A methionine near the C-terminus of the target, a glycosyltransferase from Mucilaginibacter, offered its flexible, nonpolar side chain to all three helices of the starting 63-residue minibinder. All structures and binding effects described here were computed rather than measured.

Target sequence: MLRVNLVARIAGDKNSFPDLVKLAHQLKQQGVTDFLVTFIGAIEDQGIYQNIITIAEQLDVSHHIAFTGKSIPMAELSDELKSGYFLNFTVGSFMGYSSIDSINLGFKTIFCNCDAYLTGEQYDYINVCRNLDEVANLLLLINKDAGTVDKQIMTNNQLMKQSFLLTAAEASQLKNLMLPNG

Starting binder sequence: MTPAELRQQRQNAIVELERMAAALPPGDPKRVILEQSIDLLRNNPDMPVDELEKHINMILGIQ

Backbone model:
């Protein structure tokens, strides 16, 4: 099963939930039959939640959409969810804290619309997508040959981790600032 | 450490973390890590030290 996970509160802020449902529709239209898009987060706006359900019904993808309905720390996710692809996507080119956590936990991470943070040729990786059409194309490649694509994603995520995580010295400095030394 | 001393230490940490984040170029991904650390302290002023350390280790990728 192809699993795509989005860590987001179901609320009216930086997310475009209709576009994410349309991603599921695009996968179905391209012949992917065994996939699930899971929203990992609390449902804070019932109107937005119901709109997601309505669009999923209209596009005949209700069986491909799931909700945890609550916030779950990423380290405490089920093994099935952990084995999926973690998608960072917002309307405003925001790189969320959950994508840093995803990289740190060694999860397969896809960045979409992160131009404000992931600029330049050093981020020209298959799993850094400009838009959801490119995400869909990557997911189709995964569905055809996950073993090869996963190796590339994990290699690229490790290189990106080295690029934006703190060094051991910087991490020690941050811990010394935030924790008491007694 | 007294609750007042701990509160002051965390306030001092926020100030220094803000200075460190401001010294990075806009769009530097390391700035996101510093901002996440600041938010952790601001949003959780009463978090026990051992629980705080677990969250810091997660932010830092230390298991």
């Amino acid at each position: 099963m192809l699993r795509v996970n989005l860590v987001a509160r179901i609320a009216g802020d930086k997310n475009s939930f209709p576009d994410l449902v349309k991603l599921a529709h695009q996968l179905k239209q391209q012949g992917v039959t065994d996939f699930l898009v899971t929203f990992i987060g609390a449902i804070e706006d019932q109107g937005i939640y119901q709109n997601i359900i309505t669009i999923a019904e209209q596009l005949d993808v209700s069986h491909h959409i799931a909700f945890t309905g609550k916030s779950i720390p990423m380290a405490e996710l089920s093994d099935e969810l952990k084995s999926g692809y973690f998608l960072n996507f917002t309307v405003g080119s925001f790189m969320g804290y959950s994508s840093i956590d995803s990289i740190n936990l060694g999860f397969k991470t896809i960045f979409c619309n992160c131009d404000a943070y992931l600029t330049g040729e050093q981020y020209d990786y298959i799993n850094v997508c400009r838009n959801l059409d490119e995400v869909a194309n990557l997911l189709l490649l995964i569905n055809k040959d996950a073993g090869t694509v996963d190796k590339q994603i994990m290699t690229n995520n490790q290189l990106m981790k080295q690029s934006f995580l703190l060094t051991a010295a910087e991490a020690s400095q941050l811990k010394n600032l935030m924790l008491p030394n007694g | 450490m007294t609750p007042a001393e701990l509160r002051q230490q965390r306030q001092n940490a926020i100030v220094e973390l803000e200075r460190m984040a401001a010294a990075l170029p806009p769009g530097d991904p390391k700035r996101v890590i510093l901002e996440q650390s600041i938010d952790l302290l601001r949003n959780n002023p009463d978090m026990p030290v051992d629980e705080l350390e677990k969250h810091i280790n997660m932010i830092l990728g230390i298991q």

That methionine, Met178, lay on a target helix with Glu170, Leu174, Lys175 and Leu177, while Tyr97, Ile100 and Asp101 lined another. Residues numbered above 63 belong to the target, and all others to the binder. Each round modified the template, the best design so far, and was judged against it.

The first round introduced I62V, and the variant, modelled with the target, seemed no different as a binder. Neither isoleucine nor valine made steady contact from this terminal loop, so the lost carbon probably mattered little. The template was retained.

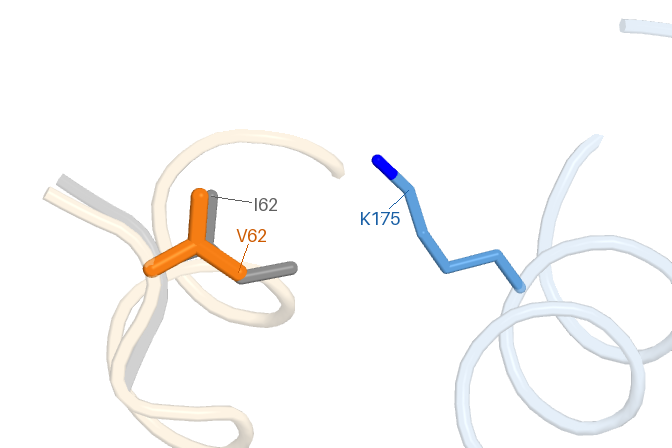
I62V is shown near Lys175, with the old side chain gray, the new one orange and target residues blue. Here and below, any dashes link polar atoms that lie close in one sampled model; the text goes by what most predictions agree on, which may be fewer bonds.

For the variant carrying P29I and I56F, predicted affinity fell sharply. Pro29 in helix 2 had rested against Phe164, and Ile56 in helix 3 against Lys175, Met178 and Leu179. The variant could not be placed reliably, so crowding by the phenyl ring and loss of proline's rigidity remained only possibilities.

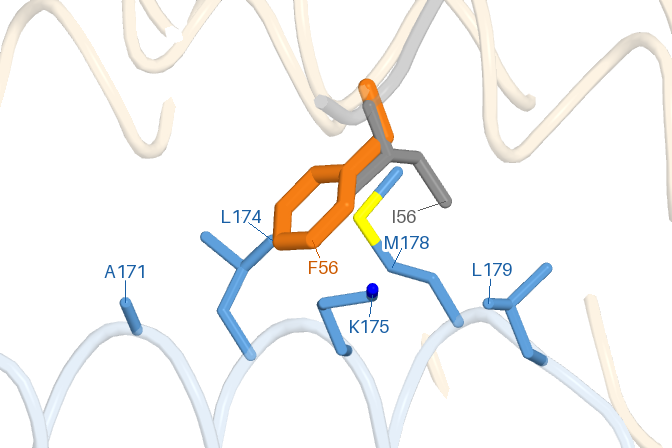
I56F is shown with Lys175, Met178 and Leu179, the variant laid onto the earlier design's pose.

The affinity of the Q9H variant was estimated to be higher than the template's. Gln9 in helix 1 had hydrogen-bonded to the backbone of Leu177 and Met178, whereas histidine lay against Leu179 and Pro180. A flat ring apparently suited this nonpolar loop, although contacts also changed elsewhere, with Pro29 gaining Phe94 and Met95. This variant became the template.

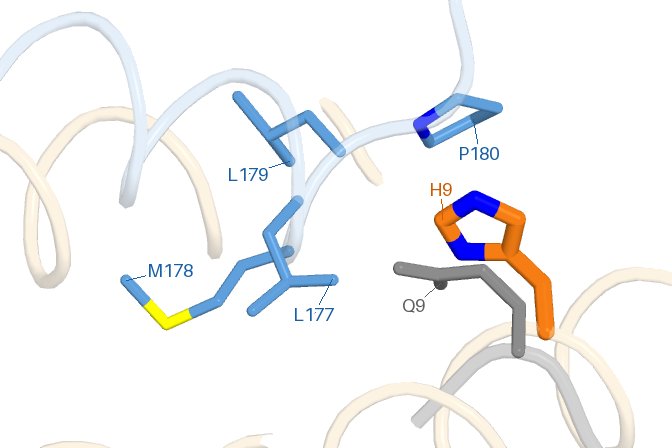
Q9H is shown beside Leu177, Met178, Leu179 and Pro180.

Introduced together, H9R and G27N produced a large predicted loss in binding. Arginine kept Pro180 but lost Leu179, while the loop residue at 27, which had only grazed Phe94 and Tyr117, now met Ala116. Removing either the ring or glycine's backbone freedom could have been responsible.

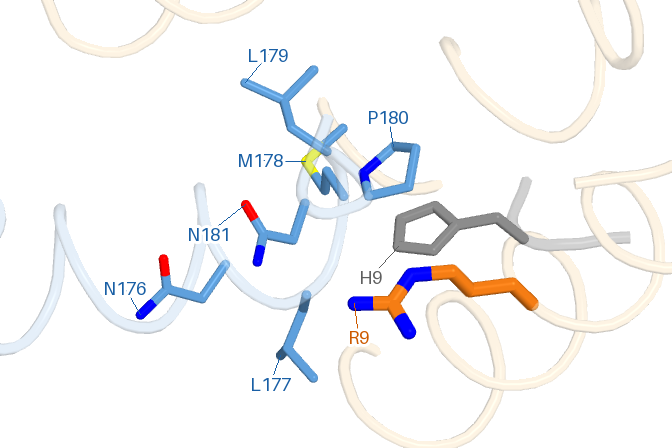
H9R is shown with the target segment from Asn176 to Asn181.

Bearing V32M and N57W, the binder was expected to bind far less strongly. Val32 had sat against Tyr97 and Ile100, and Asn57 had hydrogen-bonded to Lys175. Both replacements were larger, but without a dependable model of the complex neither could be singled out.

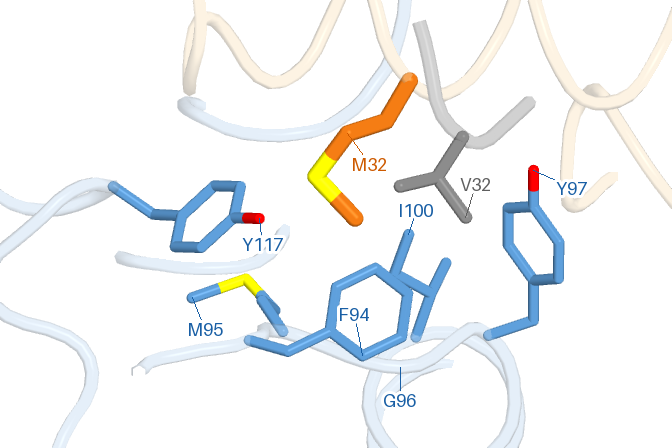
V32M is shown near Met95, Tyr97 and Ile100.

Modelled with the target, the variant combining P29T and L41R appeared a much weaker binder. Pro29 had touched Phe94, Met95 and Phe164, and Leu41 had touched Met178. No trustworthy arrangement emerged, though placing a hydroxyl and a charge against these nonpolar partners was plausibly costly.

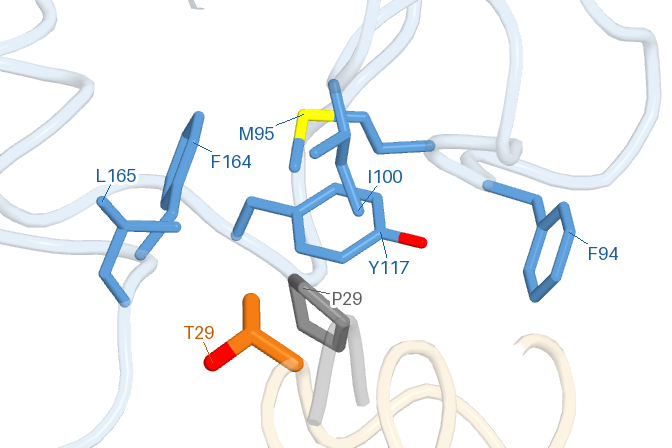
P29T is shown among Phe94, Met95 and Phe164.

With I33V alone, computed affinity dropped steeply, and the binding mode became uncertain. Ile33 in helix 2 had reached Ile100, Leu165 and Leu166. Since valine is just one carbon shorter, the result suggested that this hydrophobic patch needed isoleucine's full reach.

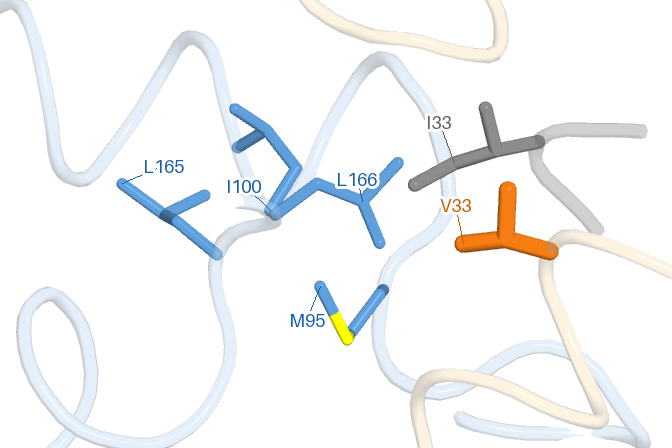
I33V is shown with Met95, Ile100, Leu165 and Leu166.

The V32I variant's affinity was estimated to be lower than the template's. Isoleucine kept valine's contacts with Tyr97 and Ile100 and added Met95, while Lys30 lost Leu166. These small changes did not clearly explain the decline, and the template still carried only Q9H.

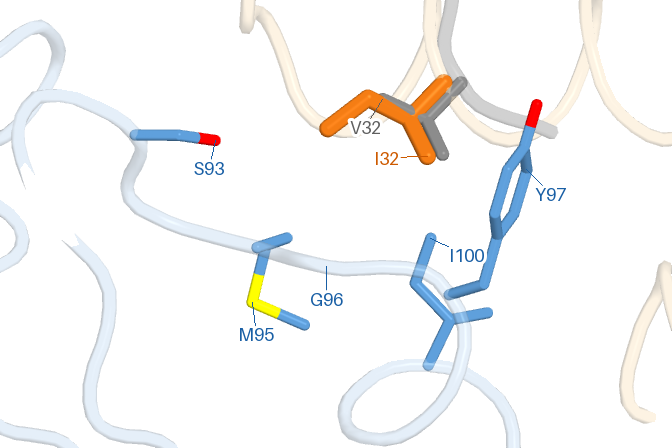
V32I is shown beside Met95, Tyr97 and Ile100.

Together, L17V and I56Y brought a large loss in modelled binding. In helix 1, residue 17 kept Met178 but exchanged Leu177 for Leu174. Tyr56 kept Met178 and Leu179 but lost Lys175, and the binder shifted. This second aromatic at 56 again hinted at limited room, though it too had a companion substitution.

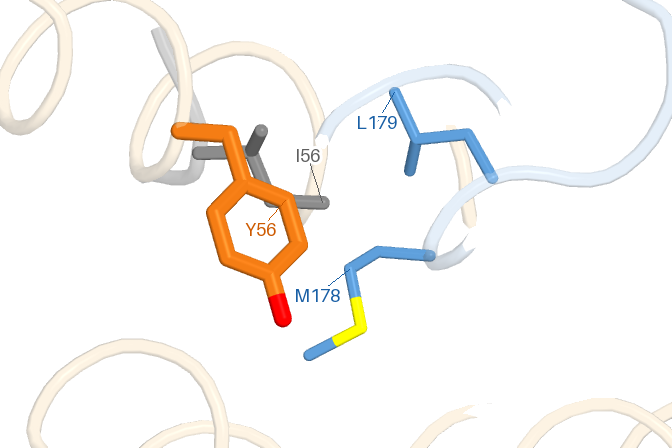
I56Y is shown with Met178 and Leu179, the old binder laid onto the new pose.

Carrying L52M and L60Q, the binder was predicted to bind much less strongly. Met52 added Met178 to the existing Leu179 contact. Leu60, however, had nestled among Leu166, Ala171, Leu174, Lys175 and Met178, and glutamine retained only Ala171 as the binder moved. A polar amide in this largely hydrophobic hollow was the likelier cause, but was not tested alone.

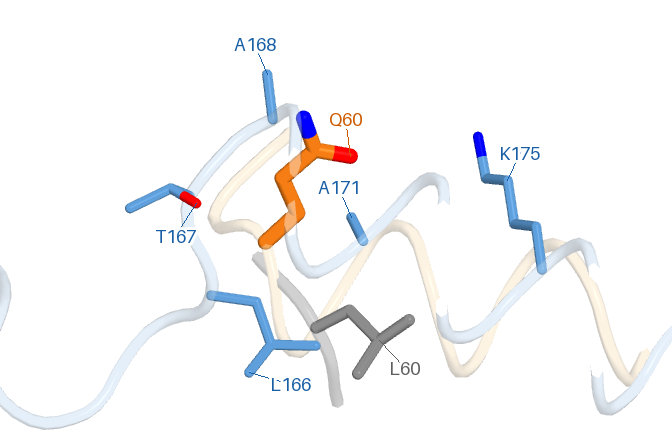
L60Q is shown near Leu166, Ala171 and Lys175, the old binder laid onto the new pose.

The next variant paired V32I with Q36R and, in the modelled complex, seemed a far stronger binder. Residue 32 still touched Tyr97 and Ile100. Arg36 preserved glutamine's contact with Tyr97 and added a salt bridge to Asp101, a natural use of a long chain with a positive tip. Because V32I alone had been unfavorable, the gain presumably came from arginine or from the combination. Both substitutions entered the template.

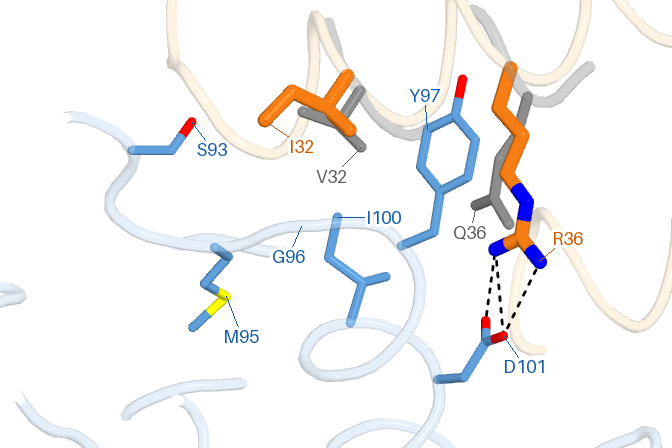
V32I and Q36R are shown with Tyr97, Ile100 and Asp101.

For the H9F variant, predicted affinity stayed about level. Phenylalanine kept the contacts histidine now made with Met178, Leu179 and Pro180, and added Leu177. Ring packing therefore seemed more relevant here than histidine's polar atoms. His9 was retained.

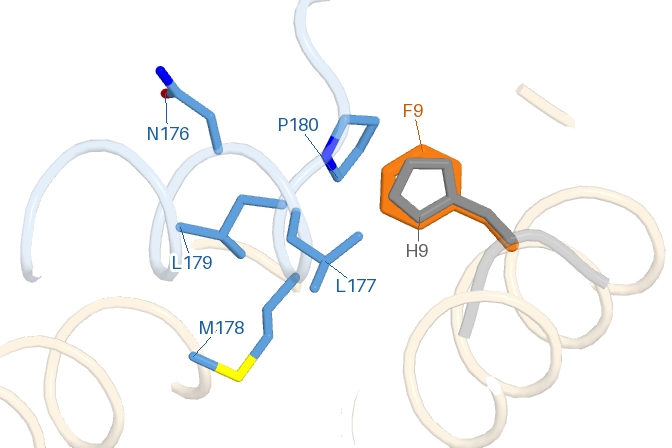
H9F is shown beside Leu177, Met178, Leu179 and Pro180.

The R36E variant's affinity was estimated to fall below the template's. Glutamate still lay against Tyr97, but the salt bridge gave way to a negative charge close to Asp101. The decline was consistent with attraction turning into repulsion.

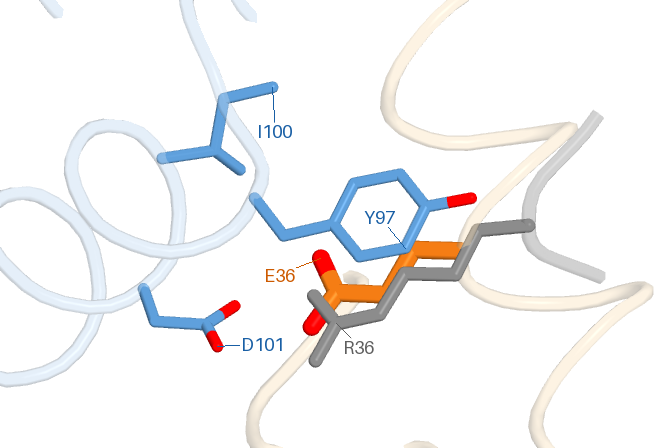
R36E is shown with Tyr97, Ile100 and Asp101.

Introducing R36I with N57E caused a large computed loss in binding. Ile36 touched Met95, Tyr97 and Ile100 but could not pair with Asp101, and the binder was displaced. Glu57 replaced the hydrogen bond to Lys175 with a salt bridge, which did not rescue the variant.

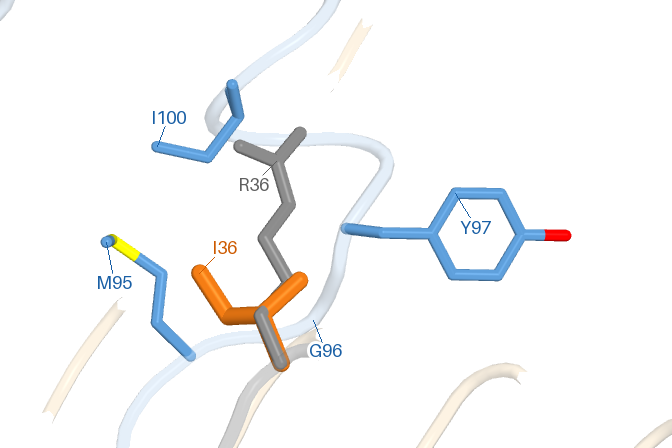
R36I is shown with Met95, Tyr97 and Ile100, the old binder laid onto the new pose.

Bearing R36I alone, the binder was again expected to bind far less strongly, so this substitution sufficed for a large loss. Isoleucine met Met95, Tyr97, Ile100 and Tyr117, but the binder shifted and Ile32 lost Tyr97. Since glutamate had cost less, the missing salt bridge was probably only part of the reason, and a branched, nonpolar side chain may itself have favored the altered placement.

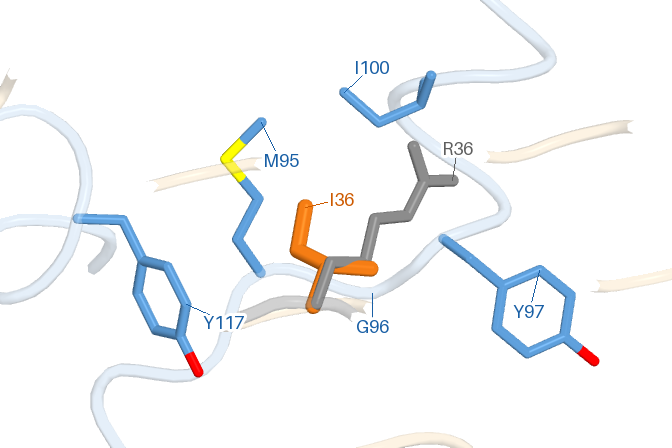
R36I is shown with Met95, Tyr97, Ile100 and Tyr117, the old binder laid onto the new pose.

Modelled in complex, the variant with P29G and L60M looked a much weaker binder. Glycine gave up proline's packing with Phe94, Met95 and Phe164 and only skimmed the surface. Methionine, although nonpolar, kept just Leu174 of leucine's partners. Both positions lost packing, so their contributions could not be separated.

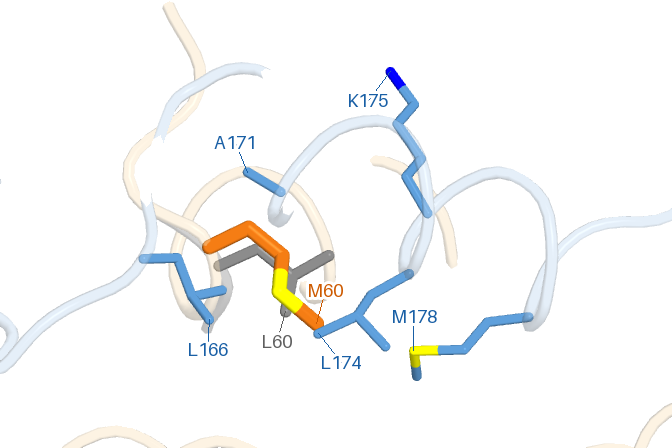
L60M is shown among Leu166, Ala171, Leu174, Lys175 and Met178.

The best design thus carried Q9H, V32I and Q36R. It was predicted to bind far better than the starting design, with a confidently modelled interface.

Final binder sequence: MTPAELRQHRQNAIVELERMAAALPPGDPKRIILERSIDLLRNNPDMPVDELEKHINMILGIQ

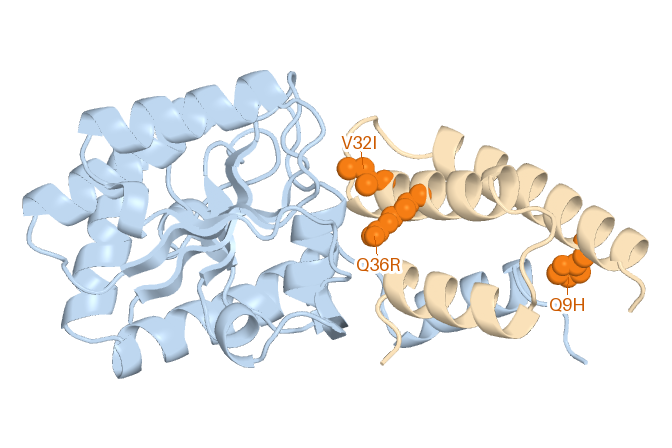
The final complex is shown with the target pale blue, the binder pale orange and the side chains differing from the start as orange spheres.

For this target, the predictions favored a hydrophobic core edged with complementary charges. Binder position 36 was best served by arginine, lying along Tyr97 and pairing with Asp101, and position 9 by a histidine or phenylalanine ring against Leu179 and Pro180. Position 33 favored full-length isoleucine against Ile100 and Leu166, whereas isoleucine at 32 was supported only alongside Arg36. Pro29, Leu17, Leu41, Ile56 and Leu60 supplied nonpolar packing and appeared worth keeping, although they were altered only in paired substitutions. Lys30 and Glu53, never varied, formed salt bridges with the target's Glu170 and Lys175. The predictions argued against shortening residue 33 or placing an acid or isoleucine at 36 and, more tentatively, against aromatics at 56 or replacing Pro29 or Leu60.